# Reading an Interface Change by Change: A Minibinder Against a GYD Family Protein

The target is a bacterial GYD family protein; the sequence may be one domain of it.

Target sequence: MARYVTLIRLTEQGAKGIKKSTGRARAFREAAGKAGVRVEAQYWTTGGYDGLLVVSAADEKNVLRCLTELAAAGNVHTETLQAFDAREFESIVGKRSSSIRPN

The binder is a minibinder of 84 residues, mostly helical, with four helices joined by loops.

Starting design: SKEKEKKADELIDDLADIIHKANKKDNIDVSKKQLKKNAKANLKEYIKEGLSDEEIAKFFLKGQPKEYKKQMLKRLKKVLKVMN

Here is the predicted structure of the unmutated complex.
């Protein structure tokens, strides 16, 4: 299972049609679900970004395809980070295997 | 209720079968189990957002192959009747 955080900035087109933004997000959620990509969280944000997605899939190529199609629609620019929850991160760096510490 | 949840789960399973067939036409290889989980999660989210059945159907069917939309809609209406 691979997980990603996608940071979103509106294009000029996306900003002009901002009232359609929630509908576009729901359409993306459905297209993603069909393609085996789960949208775990979605927010509209303030500051340097306009939104955030958290997505996951068993096959990361499906995530790339969905995000490419999202960008191709022309309403958003995306920046994508691979993300790990605590259990996933522990599997990478390991848990403590020794509990004894000299004082 | 547990009885409503069991019926909804059976109807979503039928819906996932149809989505799985439609995906094969589009050469998309995603397991029925994953499609069912995603459909259930999406429907719950739309209901929580307060979308009408018509709005949910619009989003759910968008991008689906034309020849499957009618049977998907019929099944979706049954699911929404139970989940609401």
């Amino acid at each position: 299972m691979a997980r990603y955080v996608t940071l979103i900035r509106l294009t000029e087109q996306g900003a002009k049609g901002i009232k359609k933004s929630t509908g576009r997000a729901r359409a993306f959620r459905e297209a993603a679900g069909k393609a085996g990509v789960r949208v775990e969280a979605q927010y509209w944000t303030t500051g340097g970004y306009d939104g955030l997605l958290v997505v996951s899939a068993a096959d990361e190529k499906n995530v790339l395809r969905c995000l490419t199609e999202l960008a191709a629609a022309g309403n958003v620019h995306t920046e994508t980070l691979q993300a790990f929850d605590a259990r996933e991160f522990e599997s990478i760096v390991g848990k403590r295997s020794s509990s004894i510490r000299p004082n | 209720s547990k009885e409503k949840e069991k019926k909804a789960d059976e109807l979503i399973d039928d819906l996932a079968d149809i989505i799985h067939k439609a995906n094969k036409k589009d050469n998309i290889d995603v397991s029925k189990k994953q499609l069912k989980k995603n459909a259930k999660a999406n429907l719950k989210e739309y209901i929580k957002e307060g979308l009408s059945d018509e709005e949910i159907a619009k989003f759910f069917l968008k991008g689906q192959p034309k020849e499957y939309k009618k049977q998907m809609l019929k099944r979706l209406k049954k699911v929404l009747k139970v989940m609401n």

At the outset the binder has no trustworthy placement on the target: the model folds the two chains but does not settle on how they meet, so no starting contact can be described. Everything below, structures and outcomes alike, is computed: a model's own score for the predicted interface, not a laboratory measurement, decides how each change ranks. Whether any of these designs really binds is unknown.

Each step starts from the current lead, the best-ranked design so far. A change is carried forward only if it ranks better.

## Step 1: L51V, F60W and R75Q

Three changes come together. Leu51, in a loop, becomes valine; Phe60, on helix 3, becomes tryptophan; Arg75, on helix 4, becomes glutamine. The old contacts are unknown, since the starting pose is not reliable.

The new design ranks far better and becomes the current lead. A confident pose now appears. Val51 packs against target Arg26, and Trp60 lies against target Glu30 and Lys34, with its backbone hydrogen-bonded to Lys34. Gln75 makes no steady contact. The gain belongs to the trio; nothing here separates its members.

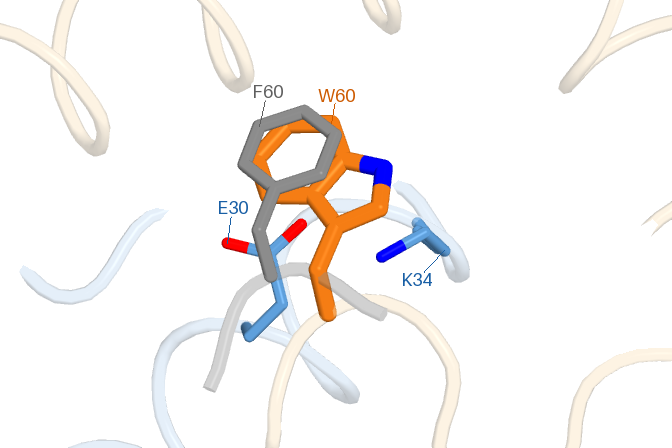
Close-up of F60W, with the old side chain in gray, the new one in orange, and target residues Glu30 and Lys34 in blue. The close-ups each come from a single predicted structure, whose polar contacts are dashed; a bond that most other predictions lack is treated as absent in the text.

## Step 2: N23Q, Q34M and Y46D

Asn23, on helix 1, hydrogen-bonds to the backbone of target Lys34. Gln34, on helix 2, packs against target Gly36. Tyr46, also on helix 2, covers target Arg29 and Glu30 and hydrogen-bonds to both the side chain and the backbone of Glu30. They become glutamine, methionine and aspartate.

Predicted affinity is far lower, and the lead stays as it was. The confident pose is lost, so the new contacts cannot be read. Aspartate probably contributes to the trouble, replacing a large aromatic ring with a small negative charge beside Glu30, but the three changes are not separated.

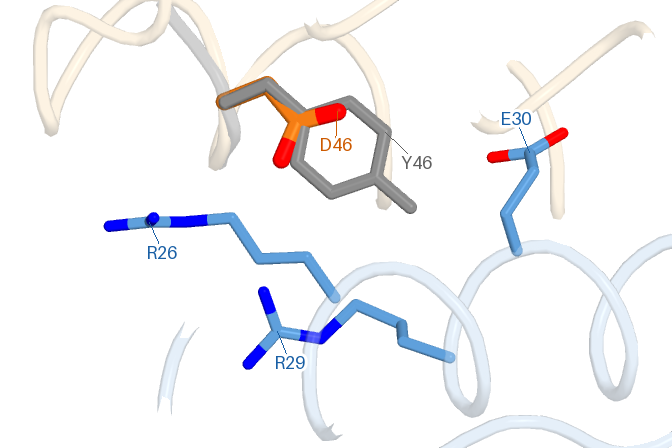
Close-up of Y46D, the variant laid onto the earlier design's pose, with target residues Arg26, Arg29 and Glu30.

## Step 3: N23E and F59Q

Asn23 is changed again, this time to glutamate, removing the same side chain that bonds to the backbone of Lys34. Phe59, on helix 3, packs against target Arg26, Ala27 and Glu30; it becomes glutamine.

This pair is a far poorer predicted binder, and neither change is kept. No reliable pose remains. A likely factor is the swap of a greasy ring for a polar side chain at 59, though the change at 23 may matter as much.

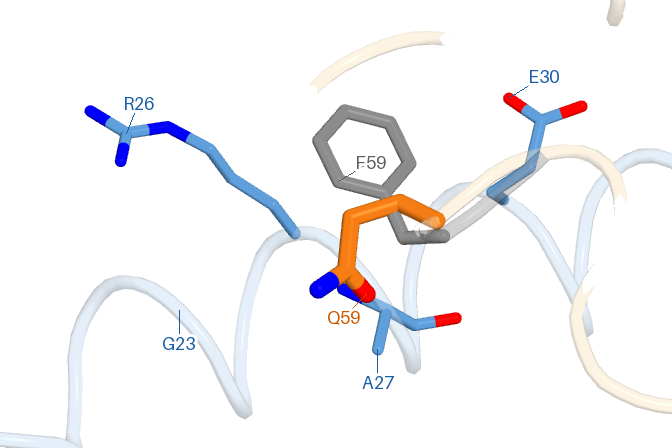
Close-up of F59Q, the variant laid onto the earlier design's pose, with target residues Gly23, Arg26, Ala27 and Glu30.

## Step 4: D14E

Asp14, on helix 1, has no steady contact with the target. It becomes glutamate, which keeps the negative charge and adds a little length.

The design ranks far worse, and the lead is unchanged. The confident placement disappears, and the contacts offer no explanation for so large an effect from so mild a change.

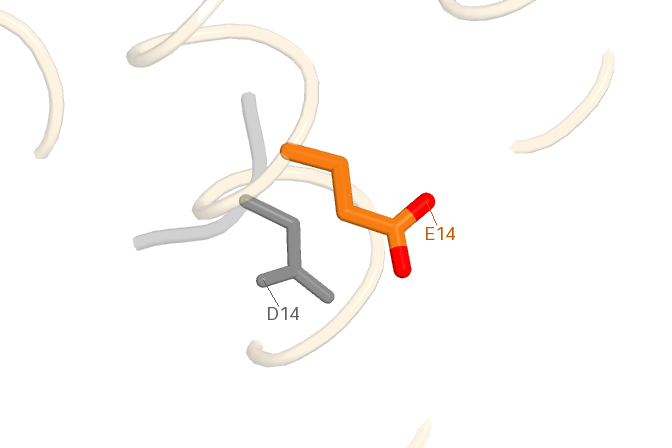
Close-up of D14E, with no target residue close enough to be drawn.

## Step 5: F59L

Phe59 is changed alone, to leucine. The phenylalanine rests on target Arg26, Ala27 and Glu30.

The modelled interaction gets stronger, and Leu59 joins the lead. It touches the same three residues. Because the contacts match, they do not explain the gain; perhaps a smaller side chain that is still greasy simply fits better here.

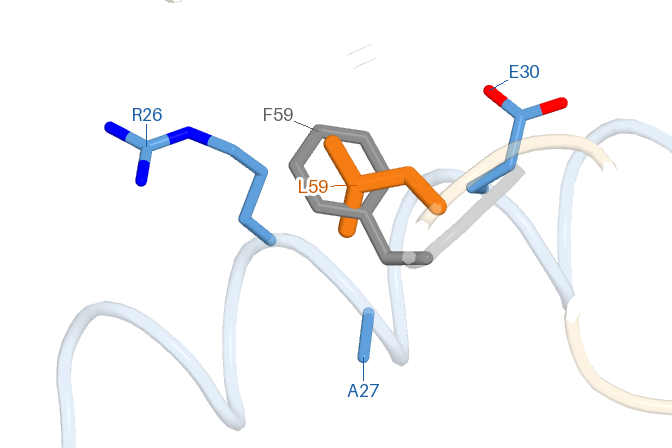
Close-up of F59L, with target residues Arg26, Ala27 and Glu30.

## Step 6: Q34E

Gln34, on helix 2, now makes only faint contact with target Met1, Gly36 and Ala58. It becomes glutamate, similar in size but negatively charged.

This is a better predicted binder, and Glu34 is carried forward. The new side chain packs against Gly36 and hydrogen-bonds to the backbone of Ala58. These firmer contacts are a plausible source of the gain.

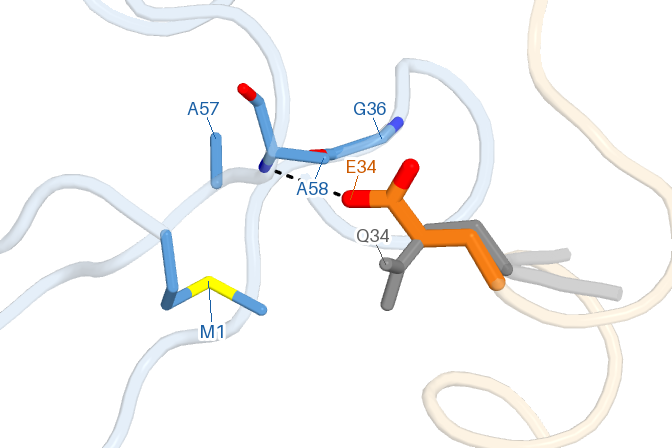
Close-up of Q34E, with target residues Met1, Gly36, Ala57 and Ala58.

## Step 7: N42D, V51K and L59E

Asn42, on helix 2, packs on target Arg29 and hydrogen-bonds to its backbone. Val51 rests on target Arg26, and Leu59 on Arg26 and Ala27. They become aspartate, lysine and glutamate.

Together these changes are predicted to impair binding severely, and the lead stands. No confident pose survives. Lysine at 51 would put a positive charge near Arg26, and glutamate at 59 would replace a greasy contact with a charged one; either could hurt, but their shares are unknown.

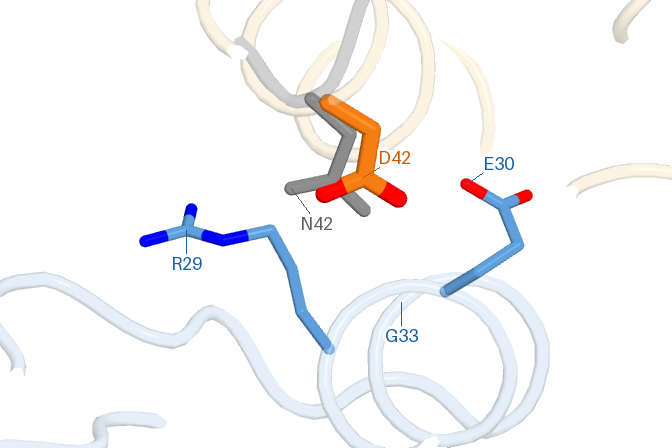
Close-up of N42D, the variant laid onto the earlier design's pose, with target residues Arg29, Glu30 and Gly33.

## Step 8: E45Q, L59E and Q64H

Glu45, on helix 2, packs on target Arg29. Leu59 packs on Arg26 and Ala27, and Gln64, in a loop, packs on Lys34. They become glutamine, glutamate and histidine.

The result ranks far worse and is set aside. The placement is again unreliable. Losing the negative charge that faces Arg29 and the greasy side chain at 59 are both reasonable suspects.

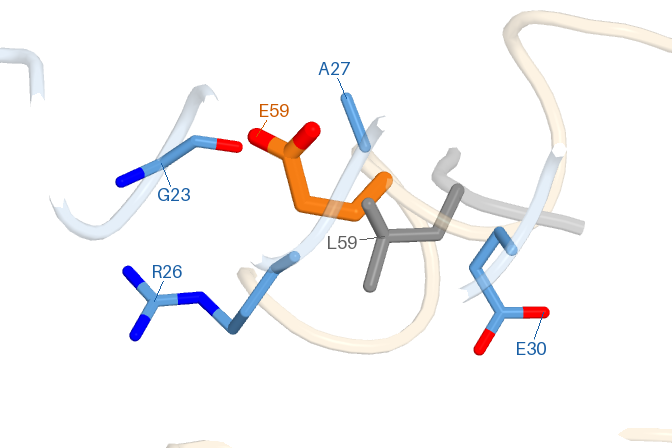
Close-up of L59E, with target residues Gly23, Arg26, Ala27 and Glu30.

## Step 9: N38A and E45D

Asn38, on helix 2, packs on target Gly33 and Arg38 and hydrogen-bonds to the backbone of Gly33. Glu45 packs on Arg29. They become alanine and aspartate.

Predicted affinity falls a long way, and the lead is retained. This time the contacts can be read. Ala38 keeps only its packing on Gly33, while Asp45 forms a salt bridge with Arg29. Glu34 also loses its contacts with Gly36 and Ala58. The new salt bridge evidently does not offset the rest, and the missing hydrogen bond at 38 is a likely part of the cost.

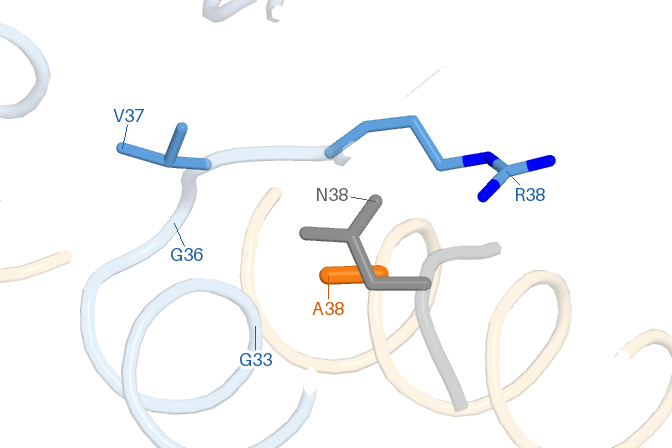
Close-up of N38A, with target residues Gly33, Gly36, Val37 and Arg38.

## Step 10: N42E and L59H

Asn42, bonded to the backbone of Arg29 and packed against that residue, becomes glutamate. Leu59, packed on Arg26 and Ala27, becomes histidine.

The pair ranks far worse, and the lead does not move. There is no dependable pose to inspect. Both changes replace a well-placed side chain with one of different polarity or charge, which may be why, but the pair cannot be split.

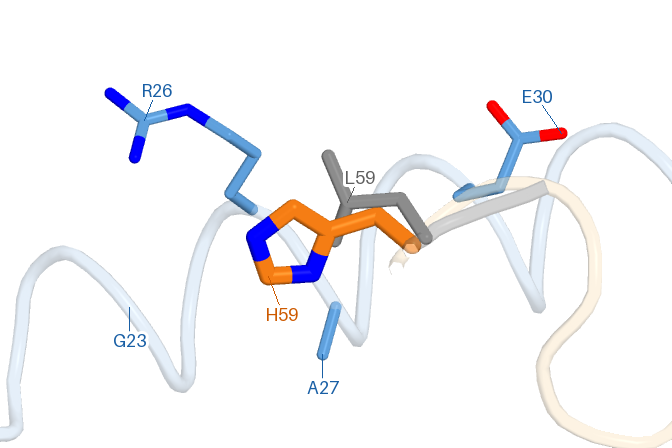
Close-up of L59H, the variant laid onto the earlier design's pose, with target residues Gly23, Arg26, Ala27 and Glu30.

## Step 11: Y46W

Tyr46 packs on target Arg26, Arg29 and Glu30 and hydrogen-bonds to the side chain and backbone of Glu30. Here it alone becomes tryptophan, a larger aromatic.

The modelled interaction becomes much weaker, and Tyr46 stays. Trp46 still packs on all three residues, but both hydrogen bonds vanish. So do the packing of Ile19 on Lys34 and the contacts of Trp60 with Glu30 and the Lys34 backbone bond. Aromatic bulk alone is apparently not enough; the tyrosine's hydroxyl seems to matter.

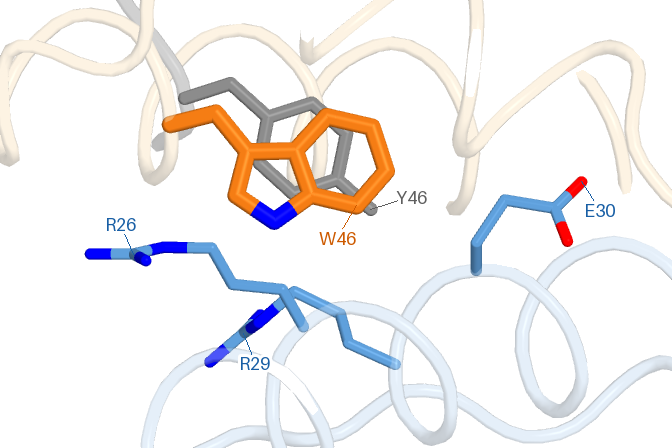
Close-up of Y46W, with target residues Arg26, Arg29 and Glu30.

## Step 12: K44E, K48R and Q64I

Lys44 and Lys48, on helix 2, make no steady contact with the target. Gln64, in its loop, packs on Lys34. They become glutamate, arginine and isoleucine.

This trio ranks better and becomes the current lead. Residues 44 and 48 still have no steady contact, and Ile64 packs on Lys34 as glutamine did. A greasy side chain may suit the long carbon chain of that lysine, but the contacts do not show which change helps.

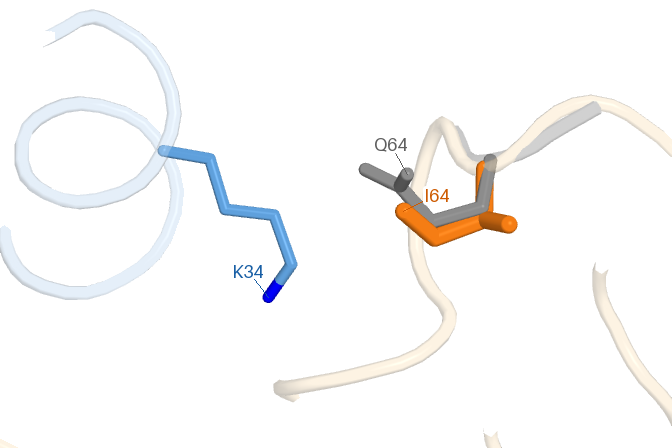
Close-up of Q64I, with target residue Lys34.

## Step 13: N42D

Asn42 is now changed by itself, to aspartate. It packs on target Arg29 and hydrogen-bonds to that residue's backbone.

Even alone, the change makes a far poorer predicted binder, and asparagine remains. The pose is no longer confident. Since the two side chains are nearly the same size, the likely difference is the neutral amide giving way to a negative charge.

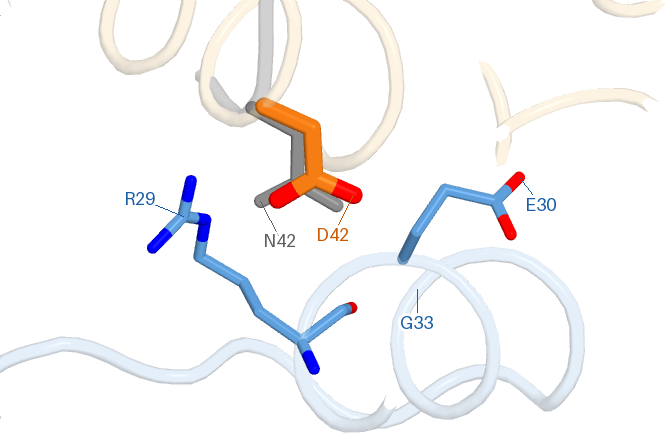
Close-up of N42D, with target residues Arg29, Glu30 and Gly33.

## Step 14: I19R, Y46F and V51A

Ile19, on helix 1, packs on target Lys34. Tyr46 holds Glu30 by packing and hydrogen bonds and also packs on Arg29; Val51 packs on Arg26. They become arginine, phenylalanine and alanine.

The design ranks far worse, and all three are dropped. Arg19 gains a salt bridge with Glu30 but sits close to the like charge of Lys34. Phe46 keeps the packing without the hydrogen bonds, and Ala51 makes only slight contact with Arg26. Some contacts appear elsewhere, including a salt bridge from binder Glu55 to Arg26, yet they do not rescue the ranking. The lost tyrosine hydroxyl is a probable contributor.

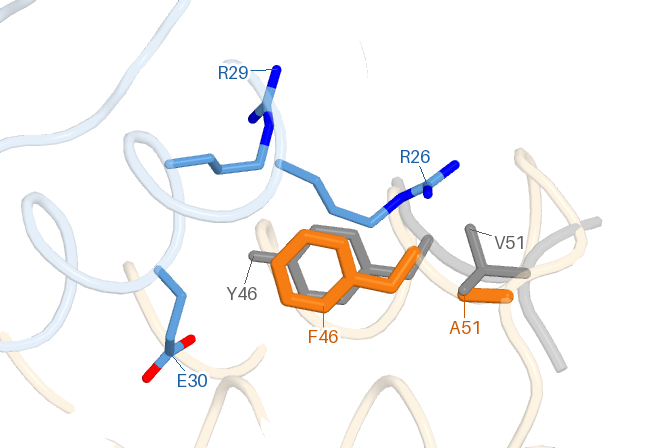
Close-up of Y46F and V51A, with target residues Arg26, Arg29 and Glu30.

## Step 15: K37E and W60F

Lys37, on helix 2, lies near target Arg38, a like charge. Trp60 packs on Glu30 and Lys34, its backbone bonded to Lys34. They become glutamate and phenylalanine, the latter restoring the starting residue at 60.

The pair is predicted to improve binding and is carried forward. Glu37 makes no steady contact. Phe60 packs on Glu30 and keeps the backbone bond to Lys34, while Leu59 gains contacts with both residues. Glu34 loses its packing on Gly36. Relief of the repulsion near Arg38 may help, but the two changes arrive together.

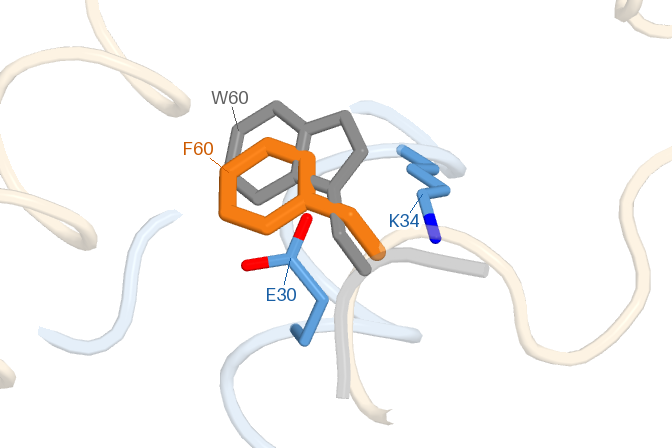
Close-up of W60F, with target residues Glu30 and Lys34.

## Step 16: E37A

Glu37, without steady contact, becomes alanine, which is small and uncharged.

The ranking is essentially level, so the lead keeps Glu37. Ala37 also makes no steady contact, which suggests that a negative charge is not needed here.

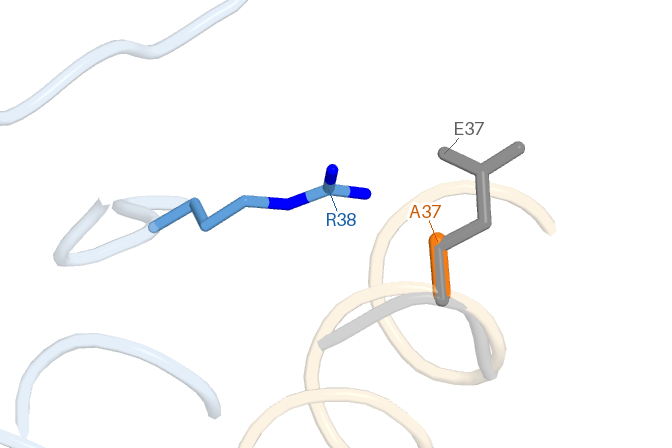
Close-up of E37A, with target residue Arg38.

## The final design

The overall best is the lead from Step 15, which ranks far better than the starting design and has a confident predicted interface.

Final design: SKEKEKKADELIDDLADIIHKANKKDNIDVSKKELKENAKANLEEYIREGVSDEEIAKLFLKGIPKEYKKQMLKQLKKVLKVMN

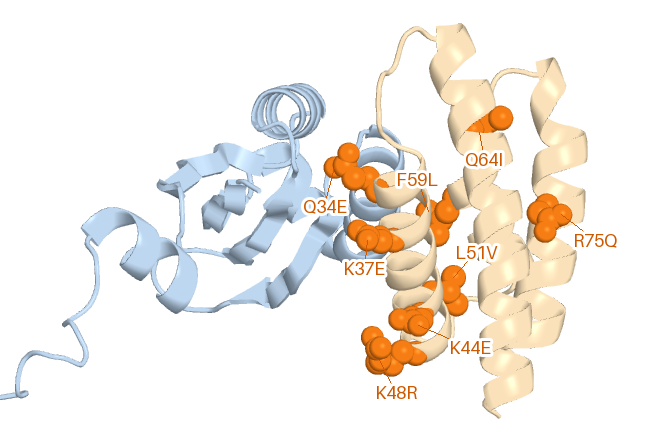
The whole final complex, with the target in pale blue, the binder in pale orange, and side chains that differ from the start as orange spheres.

## What this target wants from a binder

The predicted site is a largely basic patch, running from Arg26 to Arg38, with Glu30 in its midst. Helix 2 of the binder carries much of the interface. The predictions favor tyrosine at 46, which offers both an aromatic face and hydrogen bonds to Glu30; tryptophan alone fails there, and phenylalanine and aspartate fail in company. They favor asparagine at 42, where aspartate alone is costly. Asparagine at 38 and 23, bonded to the backbones of Gly33 and Lys34, also looks worth keeping, though it was only changed alongside other residues.

Position 59 wants a greasy side chain: leucine ranks above phenylalanine, and every design with a polar or charged residue there falls far behind, always with other changes present. Position 60 accepts either aromatic tried. Small, greasy valine at 51 and isoleucine at 19 and 64 fit the predicted contacts with Arg26 and Lys34, but none is tested alone.

Negative charge is useful where it meets the target's arginines, as with Glu45 near Arg29 and Glu49, never varied, in a salt bridge with Arg26. It is not a general remedy, as position 42 shows. The predictions advise against adding positive charge beside Arg26, Lys34 or Arg38, and against trading a hydrogen bond for bulk. Asp14 is a caution: a residue far from the target can still matter, for reasons the contacts do not reveal.